# Designing a minibinder for holo-[acyl-carrier-protein] synthase

Target sequence: MILGIGTDIIEIDRIQKAIERWGRSFLKHVFHDEEIRYAQKFKFPAQHFAARFAAKEAVYKAIGNNKHLGWKDIKILNDANGKPYCVLSDRKFKHKILISISHTRNYAVASAVIAA

Starting binder, 85 residues: MKFVGLYEADQPEKIAEAVREAKKEGEKKIVLPIRDRKYGTLVLYEVDLVKGEVTSAKALNPDIPEEELLETEAVKTIIEAAKEQ

The predicted pose of the binder on its target:
Amino acid sequence: MILGIGTDIIEIDRIQKAIERWGRSFLKHVFHDEEIRYAQKFKFPAQHFAARFAAKEAVYKAIGNNKHLGWKDIKILNDANGKPYCVLSDRKFKHKILISISHTRNYAVASAVIAA
Amino acid sequence: MKFVGLYEADQPEKIAEAVREAKKEGEKKIVLPIRDRKYGTLVLYEVDLVKGEVTSAKALNPDIPEEELLETEAVKTIIEAAKEQ
């Protein structure tokens, strides 16, 4: 049963500009270290940060009424095949979270579905 | 420039407390990230604690004019707390 759906799109340039202005302080505030290490393996990390930001937003929207769910409470990781998946800090959350991410040169988009 | 927590726009007492605590710690300038449901995203506010002013407001998504962001209740709360004795 689908309990919630969320989607988000972001301009990669906005993430790039935040990184340029505030650097590692911005990154560590929004992203877990594991997410930062993953994105920084790539020649152009901003698109990977933007994708994770969009995915975090999509998950937040899909869950709905959780006013205490912050950016670092929603971790976006990759499995052995490179497929993105979501882990919440809240171990009491019992539903499945399914995500999908796509990006162009300029935009990252993510969708999230909460399933019972 | 120091980032101070993550706050919700509908929790003004926590925003005010964060500003007061940063002042007590001797910070002169901070970045205050606030999730604002009106805009559906995170807004990053730069706050000059010496002058009691918000000097920058940038939404990560979507692009919202800074002047509109500066007229929010969150900004009023920040300024009031920053100007308290």

The target is holo-[acyl-carrier-protein] synthase from unclassified Candidatus Omnitrophota. Its largely helical site mixes hydrophobic residues (Ile10, Ile15, Trp22, Phe26, Phe53, Trp71) with charged ones (Arg14, Arg21, Glu57, Lys67).

All structures and outcomes here are computed predictions, untested by experiment. Each round makes replacements in the template, the best binder so far, beginning with a design that has no reliably predicted position on the target.

## Round 1

Problem: Make a call on threonine 55 to isoleucine: keep, cut or indifferent?

Solution: Indifferent; predicted binding is flat. With either side chain in the third strand, the binder's placement is uncertain. The template stands.

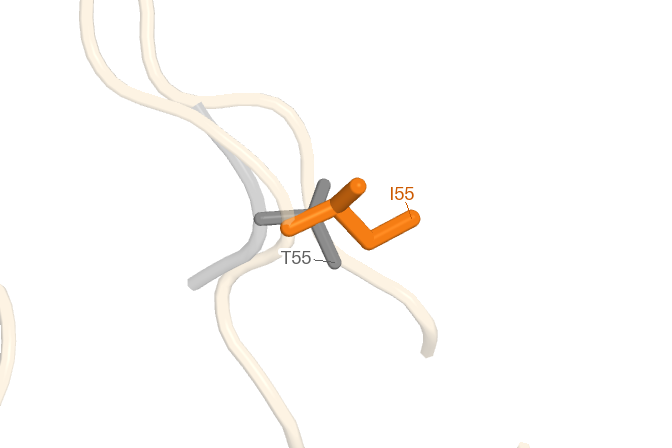
Threonine 55 (gray) to isoleucine (orange), with no target residue, otherwise blue, near enough to draw. In every panel, a dashed line is a polar contact in that particular model; some don't hold up in repeat predictions, and the text doesn't count them.

## Round 2

Problem: Does arginine 35 to glycine tend to improve or spoil predicted binding?

Solution: It seems to do neither. The variant settles onto the target, but this first-strand glycine only grazes the target's Trp71. Arginine stays.

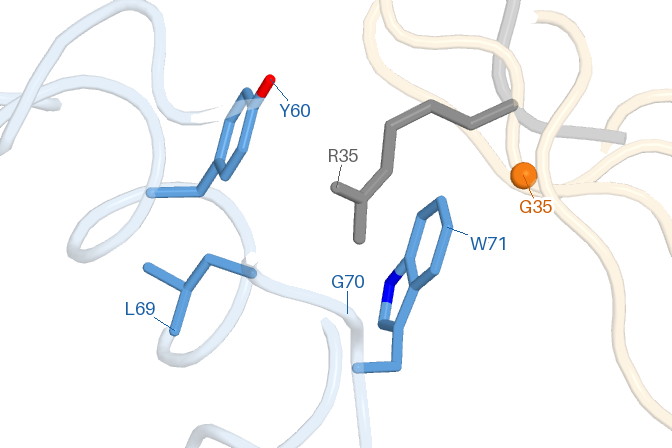
Arginine 35 to glycine, with target Tyr60, Leu69, Gly70 and Trp71.

## Round 3

Problem: Is phenylalanine 3 to tryptophan a favourable change?

Solution: It is predicted to be neutral. The loop tryptophan lies against target Trp22, Ser25, Phe26 and His29. Aromatic neighbours plausibly suit its ring, yet no advantage follows, so phenylalanine remains.

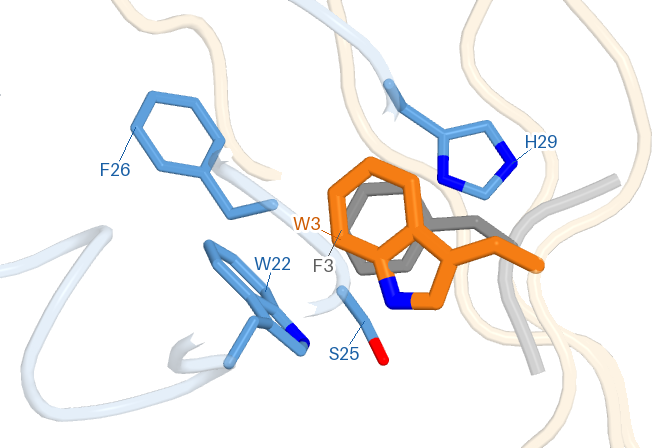
Phenylalanine 3 to tryptophan, with target Trp22, Ser25, Phe26 and His29.

## Round 4

Problem: Suppose someone changes glycine 5 to valine. Is that an upgrade?

Solution: No, the prediction is more of a wash. The added loop side chain finds no lasting partner on the target and is not retained.

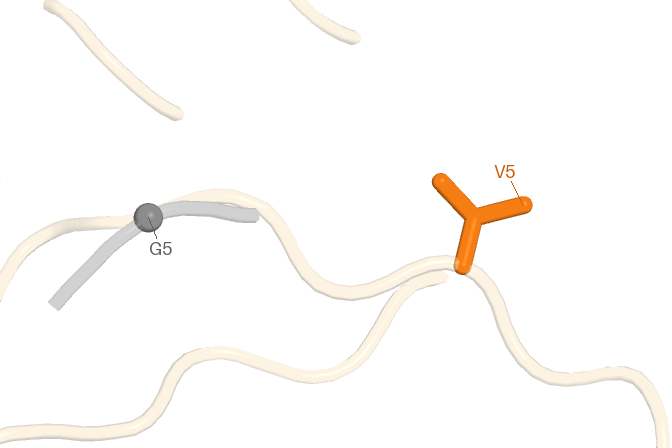
Glycine 5 to valine, with the old binder overlaid on the new pose and no target residue in range.

## Round 5

Problem: What does glutamate 46 to phenylalanine do to affinity?

Solution: It reduces predicted affinity, so glutamate stays. The second strand trades a charge for a bulky ring, but neither design is placed reliably enough for contacts to explain the loss.

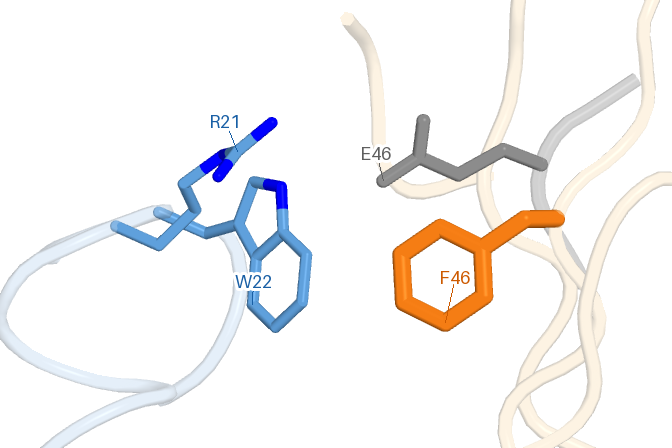
Glutamate 46 to phenylalanine, with target Arg21 and Trp22.

## Round 6

Problem: Keep, cut or indifferent: glutamate 46 to aspartate?

Solution: Indifferent; modelled binding is level and the template stands. Aspartate forms a salt bridge with target Arg21, so preserving the negative charge may be why it is tolerated better than phenylalanine.

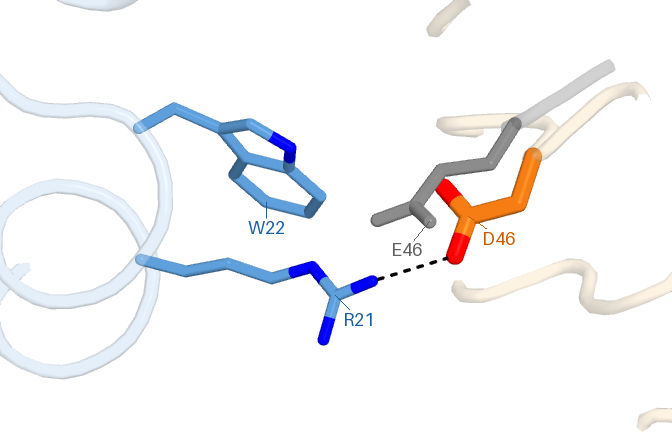
Glutamate 46 to aspartate, with target Arg21 and Trp22.

## Round 7

Problem: Together, do glutamate 8 to arginine, arginine 35 to aspartate and aspartate 63 to tyrosine improve or spoil binding?

Solution: Neither, by prediction. In the binder's loops, Arg8 meets target Lys67 and Tyr63 meets target Arg14, while the strand's Asp35 brushes target Trp71. Individual effects could be small or could cancel. None is carried forward.

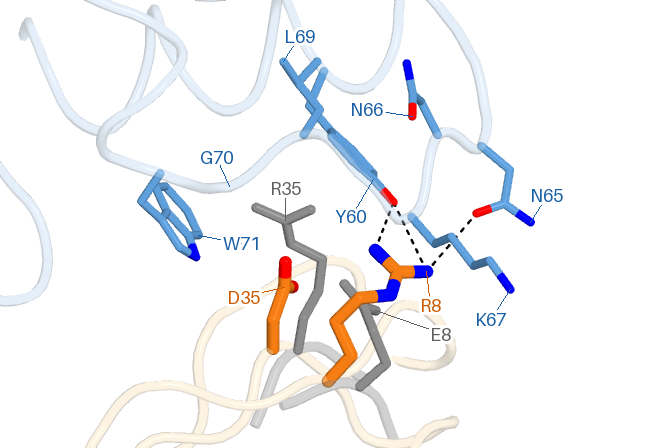
Arginine 35 to aspartate and glutamate 8 to arginine, with target residues including Tyr60, Lys67 and Trp71.

## Round 8

Problem: Could lysine 14 to glycine be favourable?

Solution: The computed effect is neutral. Glycine can loosen a helix, here the binder's first, but placement remains too uncertain to interpret. Lysine stays.

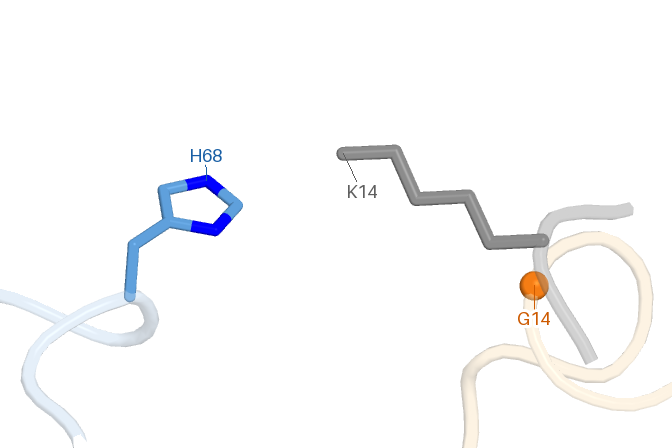
Lysine 14 to glycine, with target His68.

## Round 9

Problem: Would swapping phenylalanine 3 to proline be an upgrade?

Solution: No, it is a predicted downgrade and is dropped. Losing the aromatic ring or constraining the loop may hurt, since tryptophan is tolerated, but no dependable contacts confirm this.

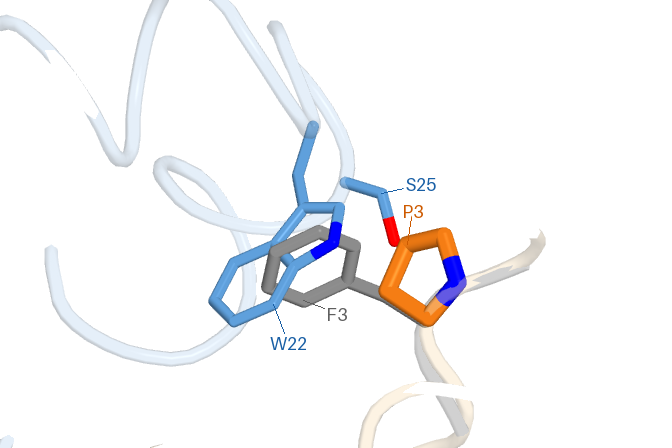
Phenylalanine 3 to proline, with the old binder overlaid on the new pose beside target Trp22 and Ser25.

## Round 10

Problem: How does glutamine 11 to lysine affect affinity?

Solution: It leaves expected affinity alone. With an extra positive charge in this loop, the binder still lacks a clear placement. The template is unchanged.

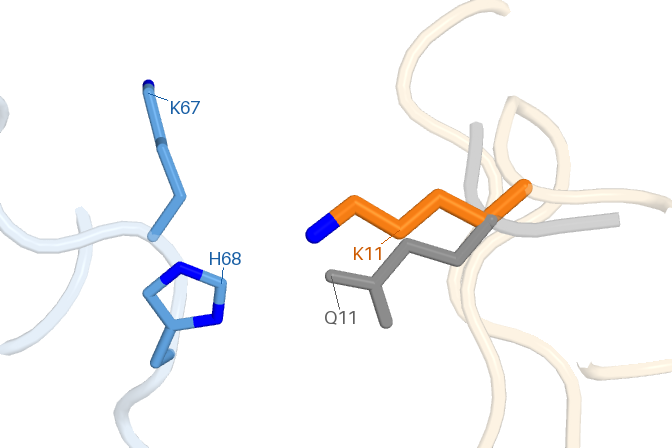
Glutamine 11 to lysine, with target Lys67 and His68.

## Round 11

Problem: What is the call on leucine 60 to methionine: keep, cut or indifferent?

Solution: Keep; predicted binding improves greatly. The previously unsettled binder takes a defined position, with its loop methionine against target Ile10 and Arg14. A longer, unbranched hydrophobic chain probably fits this patch better. This becomes the template.

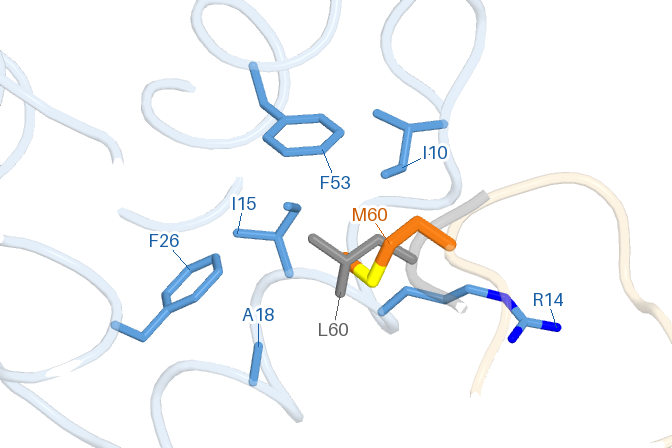
Leucine 60 to methionine, with target residues including Ile10, Arg14, Ile15 and Phe53.

## Round 12

Problem: Does lysine 38 to glutamate tend to help or spoil binding?

Solution: It is predicted to help, and joins the template. Neither loop residue touches the target steadily, and binder Met60 loses its contact with target Ile10, so contacts do not explain the gain. The charge reversal might suit a site rich in basic residues.

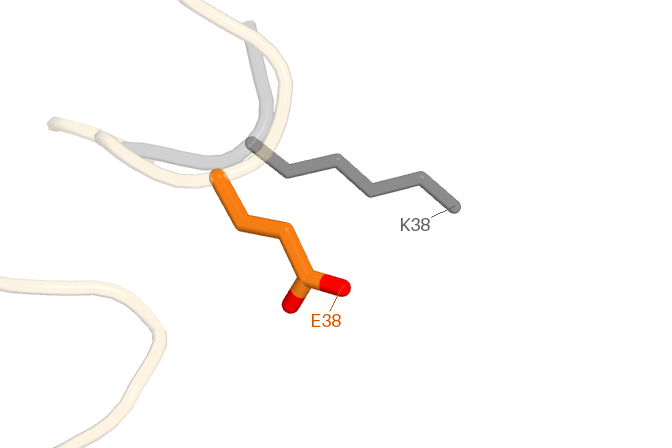
Lysine 38 to glutamate, with no target residue close enough to show.

## Round 13

Problem: Is returning methionine 60 to leucine favourable?

Solution: No, the prediction is strongly unfavourable. Leucine rests on target Phe53 where methionine meets Arg14. Binder Asn61 gains target Ile10, while binder Arg37 approaches target Lys67, a potentially repulsive pairing. Methionine stays, and its shape appears to matter beyond hydrophobicity alone.

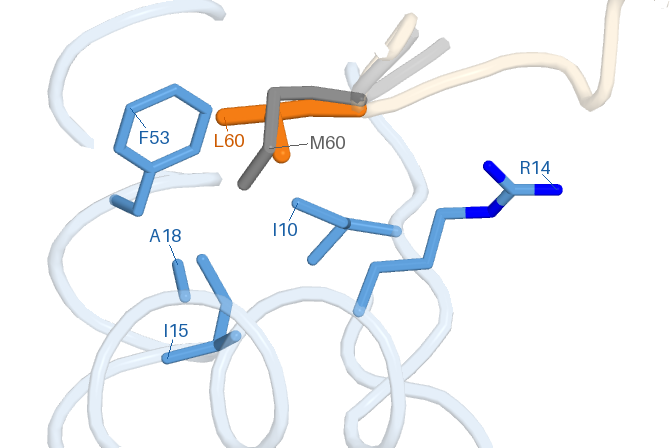
Methionine 60 to leucine, with target residues including Ile10, Arg14 and Phe53.

## Round 14

Problem: Suppose the replacement is alanine 57 to proline. Is it an upgrade?

Solution: No, a wash in the modelling. Neither third-strand residue holds a target contact. Binder Met1, Leu42 and Met60 pick up target Trp22, Glu57 and Ile10 respectively, without net benefit. Alanine remains.

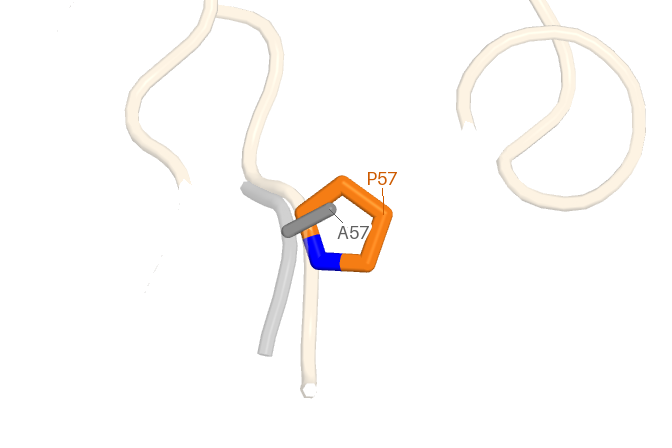
Alanine 57 to proline, with no target residue within drawing distance.

## Round 15

Problem: What does lysine 58 to leucine do to affinity?

Solution: It raises predicted affinity, giving a new template. In the third strand, lysine touches target Trp22, whereas leucine also reaches Lys17 and Ala18. Better nonpolar packing and less positive charge beside a basic helix may both help.

Elsewhere, binder Leu44 and Met60 gain target Phe26 and Ile10, and binder Ser56 hydrogen-bonds to target Arg21. Binder Glu46 lets go of target Arg21 and Trp22.

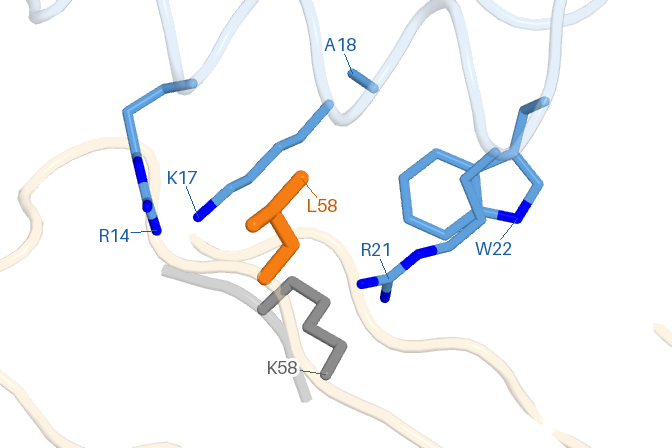
Lysine 58 to leucine, with target residues including Lys17, Ala18 and Trp22.

## Round 16

Problem: Keep, cut or indifferent: phenylalanine 3 to isoleucine, arginine 35 to lysine and methionine 60 to leucine together?

Solution: Cut; modelled binding worsens. Binder Ile3 loses target Trp22, though it adds a backbone hydrogen bond to His29. Binder Lys35 preserves the salt bridge to target Glu57 but loses Tyr60. Binder Leu60 trades target Ile10 and Ile15 for Phe26, and neighbouring Ala59 gains a backbone hydrogen bond to target Arg14. Round 13 makes leucine a suspect, but the three effects cannot be separated.

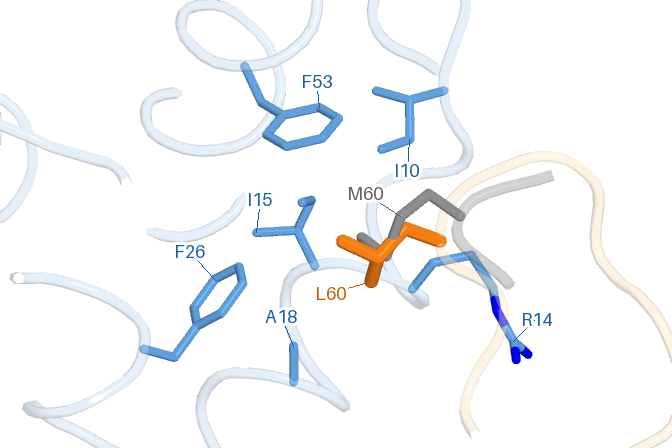
Methionine 60 to leucine, with target residues including Ile10, Ile15, Phe26 and Phe53.

## Round 17

Problem: Do tyrosine 39 to leucine, leucine 58 to tyrosine and glutamate 71 to lysine jointly improve or spoil binding?

Solution: They improve predicted binding, and all enter the template. Binder Tyr58 gives up target Lys17 and Ala18, keeps Trp22, and lies against Arg14, hydrogen-bonding to its backbone and side chain. Binder Glu46 regains target Arg21 and Trp22, while binder Leu42 loses target Phe53.

Binder positions 39, in a loop, and 71, in the second helix, have no stable target contact before or after. Tyrosine's ring and hydroxyl offer a plausible explanation, but no variant isolates it.

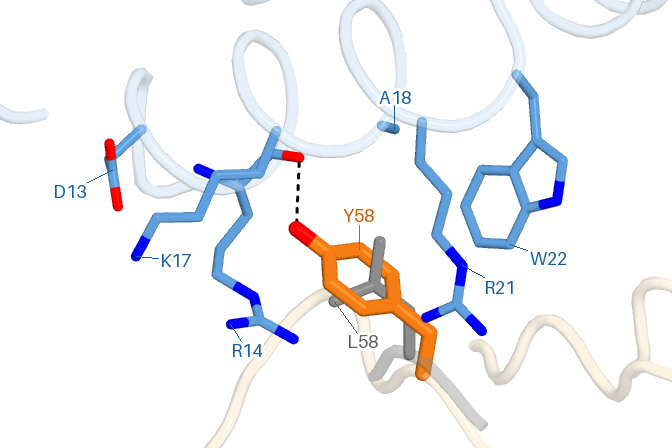
Leucine 58 to tyrosine, with target residues including Arg14, Lys17, Ala18 and Trp22.

## Round 18

Problem: Is serine 56 to tyrosine a favourable replacement?

Solution: It is computed to be neither favourable nor harmful. This third-strand position exchanges a hydrogen bond to target Arg21 for packing against Arg21 and Trp22, apparently an even trade. Serine stays.

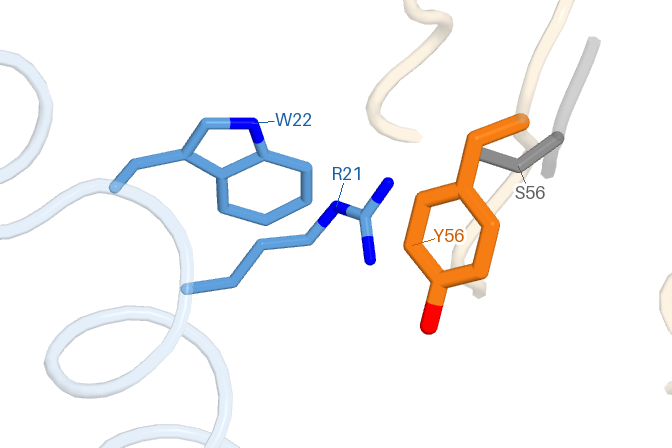
Serine 56 to tyrosine, with target Arg21 and Trp22.

## What this target wants

The best design is the template from round 17, with a confidently modelled interface and far better predicted binding than the start. It carries the replacements Glu38, Leu39, Tyr58, Met60 and Lys71.

Final sequence: MKFVGLYEADQPEKIAEAVREAKKEGEKKIVLPIRDRELGTLVLYEVDLVKGEVTSAYAMNPDIPEEELLKTEAVKTIIEAAKEQ

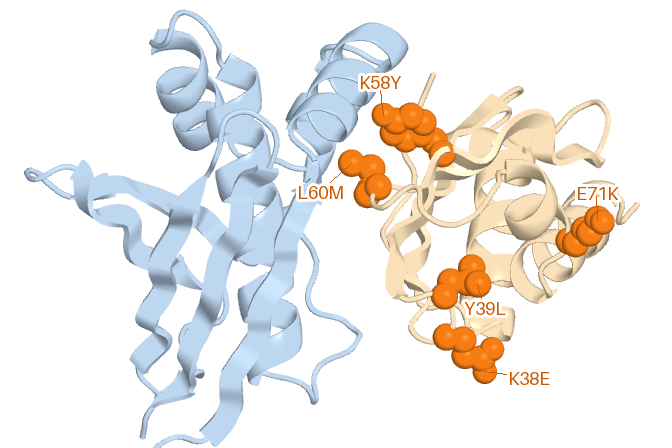
The final complex, with the target pale blue, the binder pale orange and side chains that differ from the start as orange spheres.

The predictions most clearly favour flexible, hydrophobic methionine at binder position 60, finally seated against target Ile10, Ile15 and Phe53. At position 58 they favour an uncharged side chain beside target Trp22: leucine improves on lysine, and the best design's tyrosine adds hydrogen bonds to target Arg14.

More tentatively, they favour an aromatic ring at binder position 3 against target Trp22 and Phe26, and an acid at position 46 near target Arg21. Binder Arg35 supplies a salt bridge to target Glu57, while nonpolar Leu6, Pro33 and Leu42 cover target Trp71. Glutamate is preferred to lysine at binder position 38 despite lacking a steady contact.

The predictions argue against leucine at binder position 60, proline at 3 and phenylalanine at 46, and against assuming that extra contacts alone make a better design.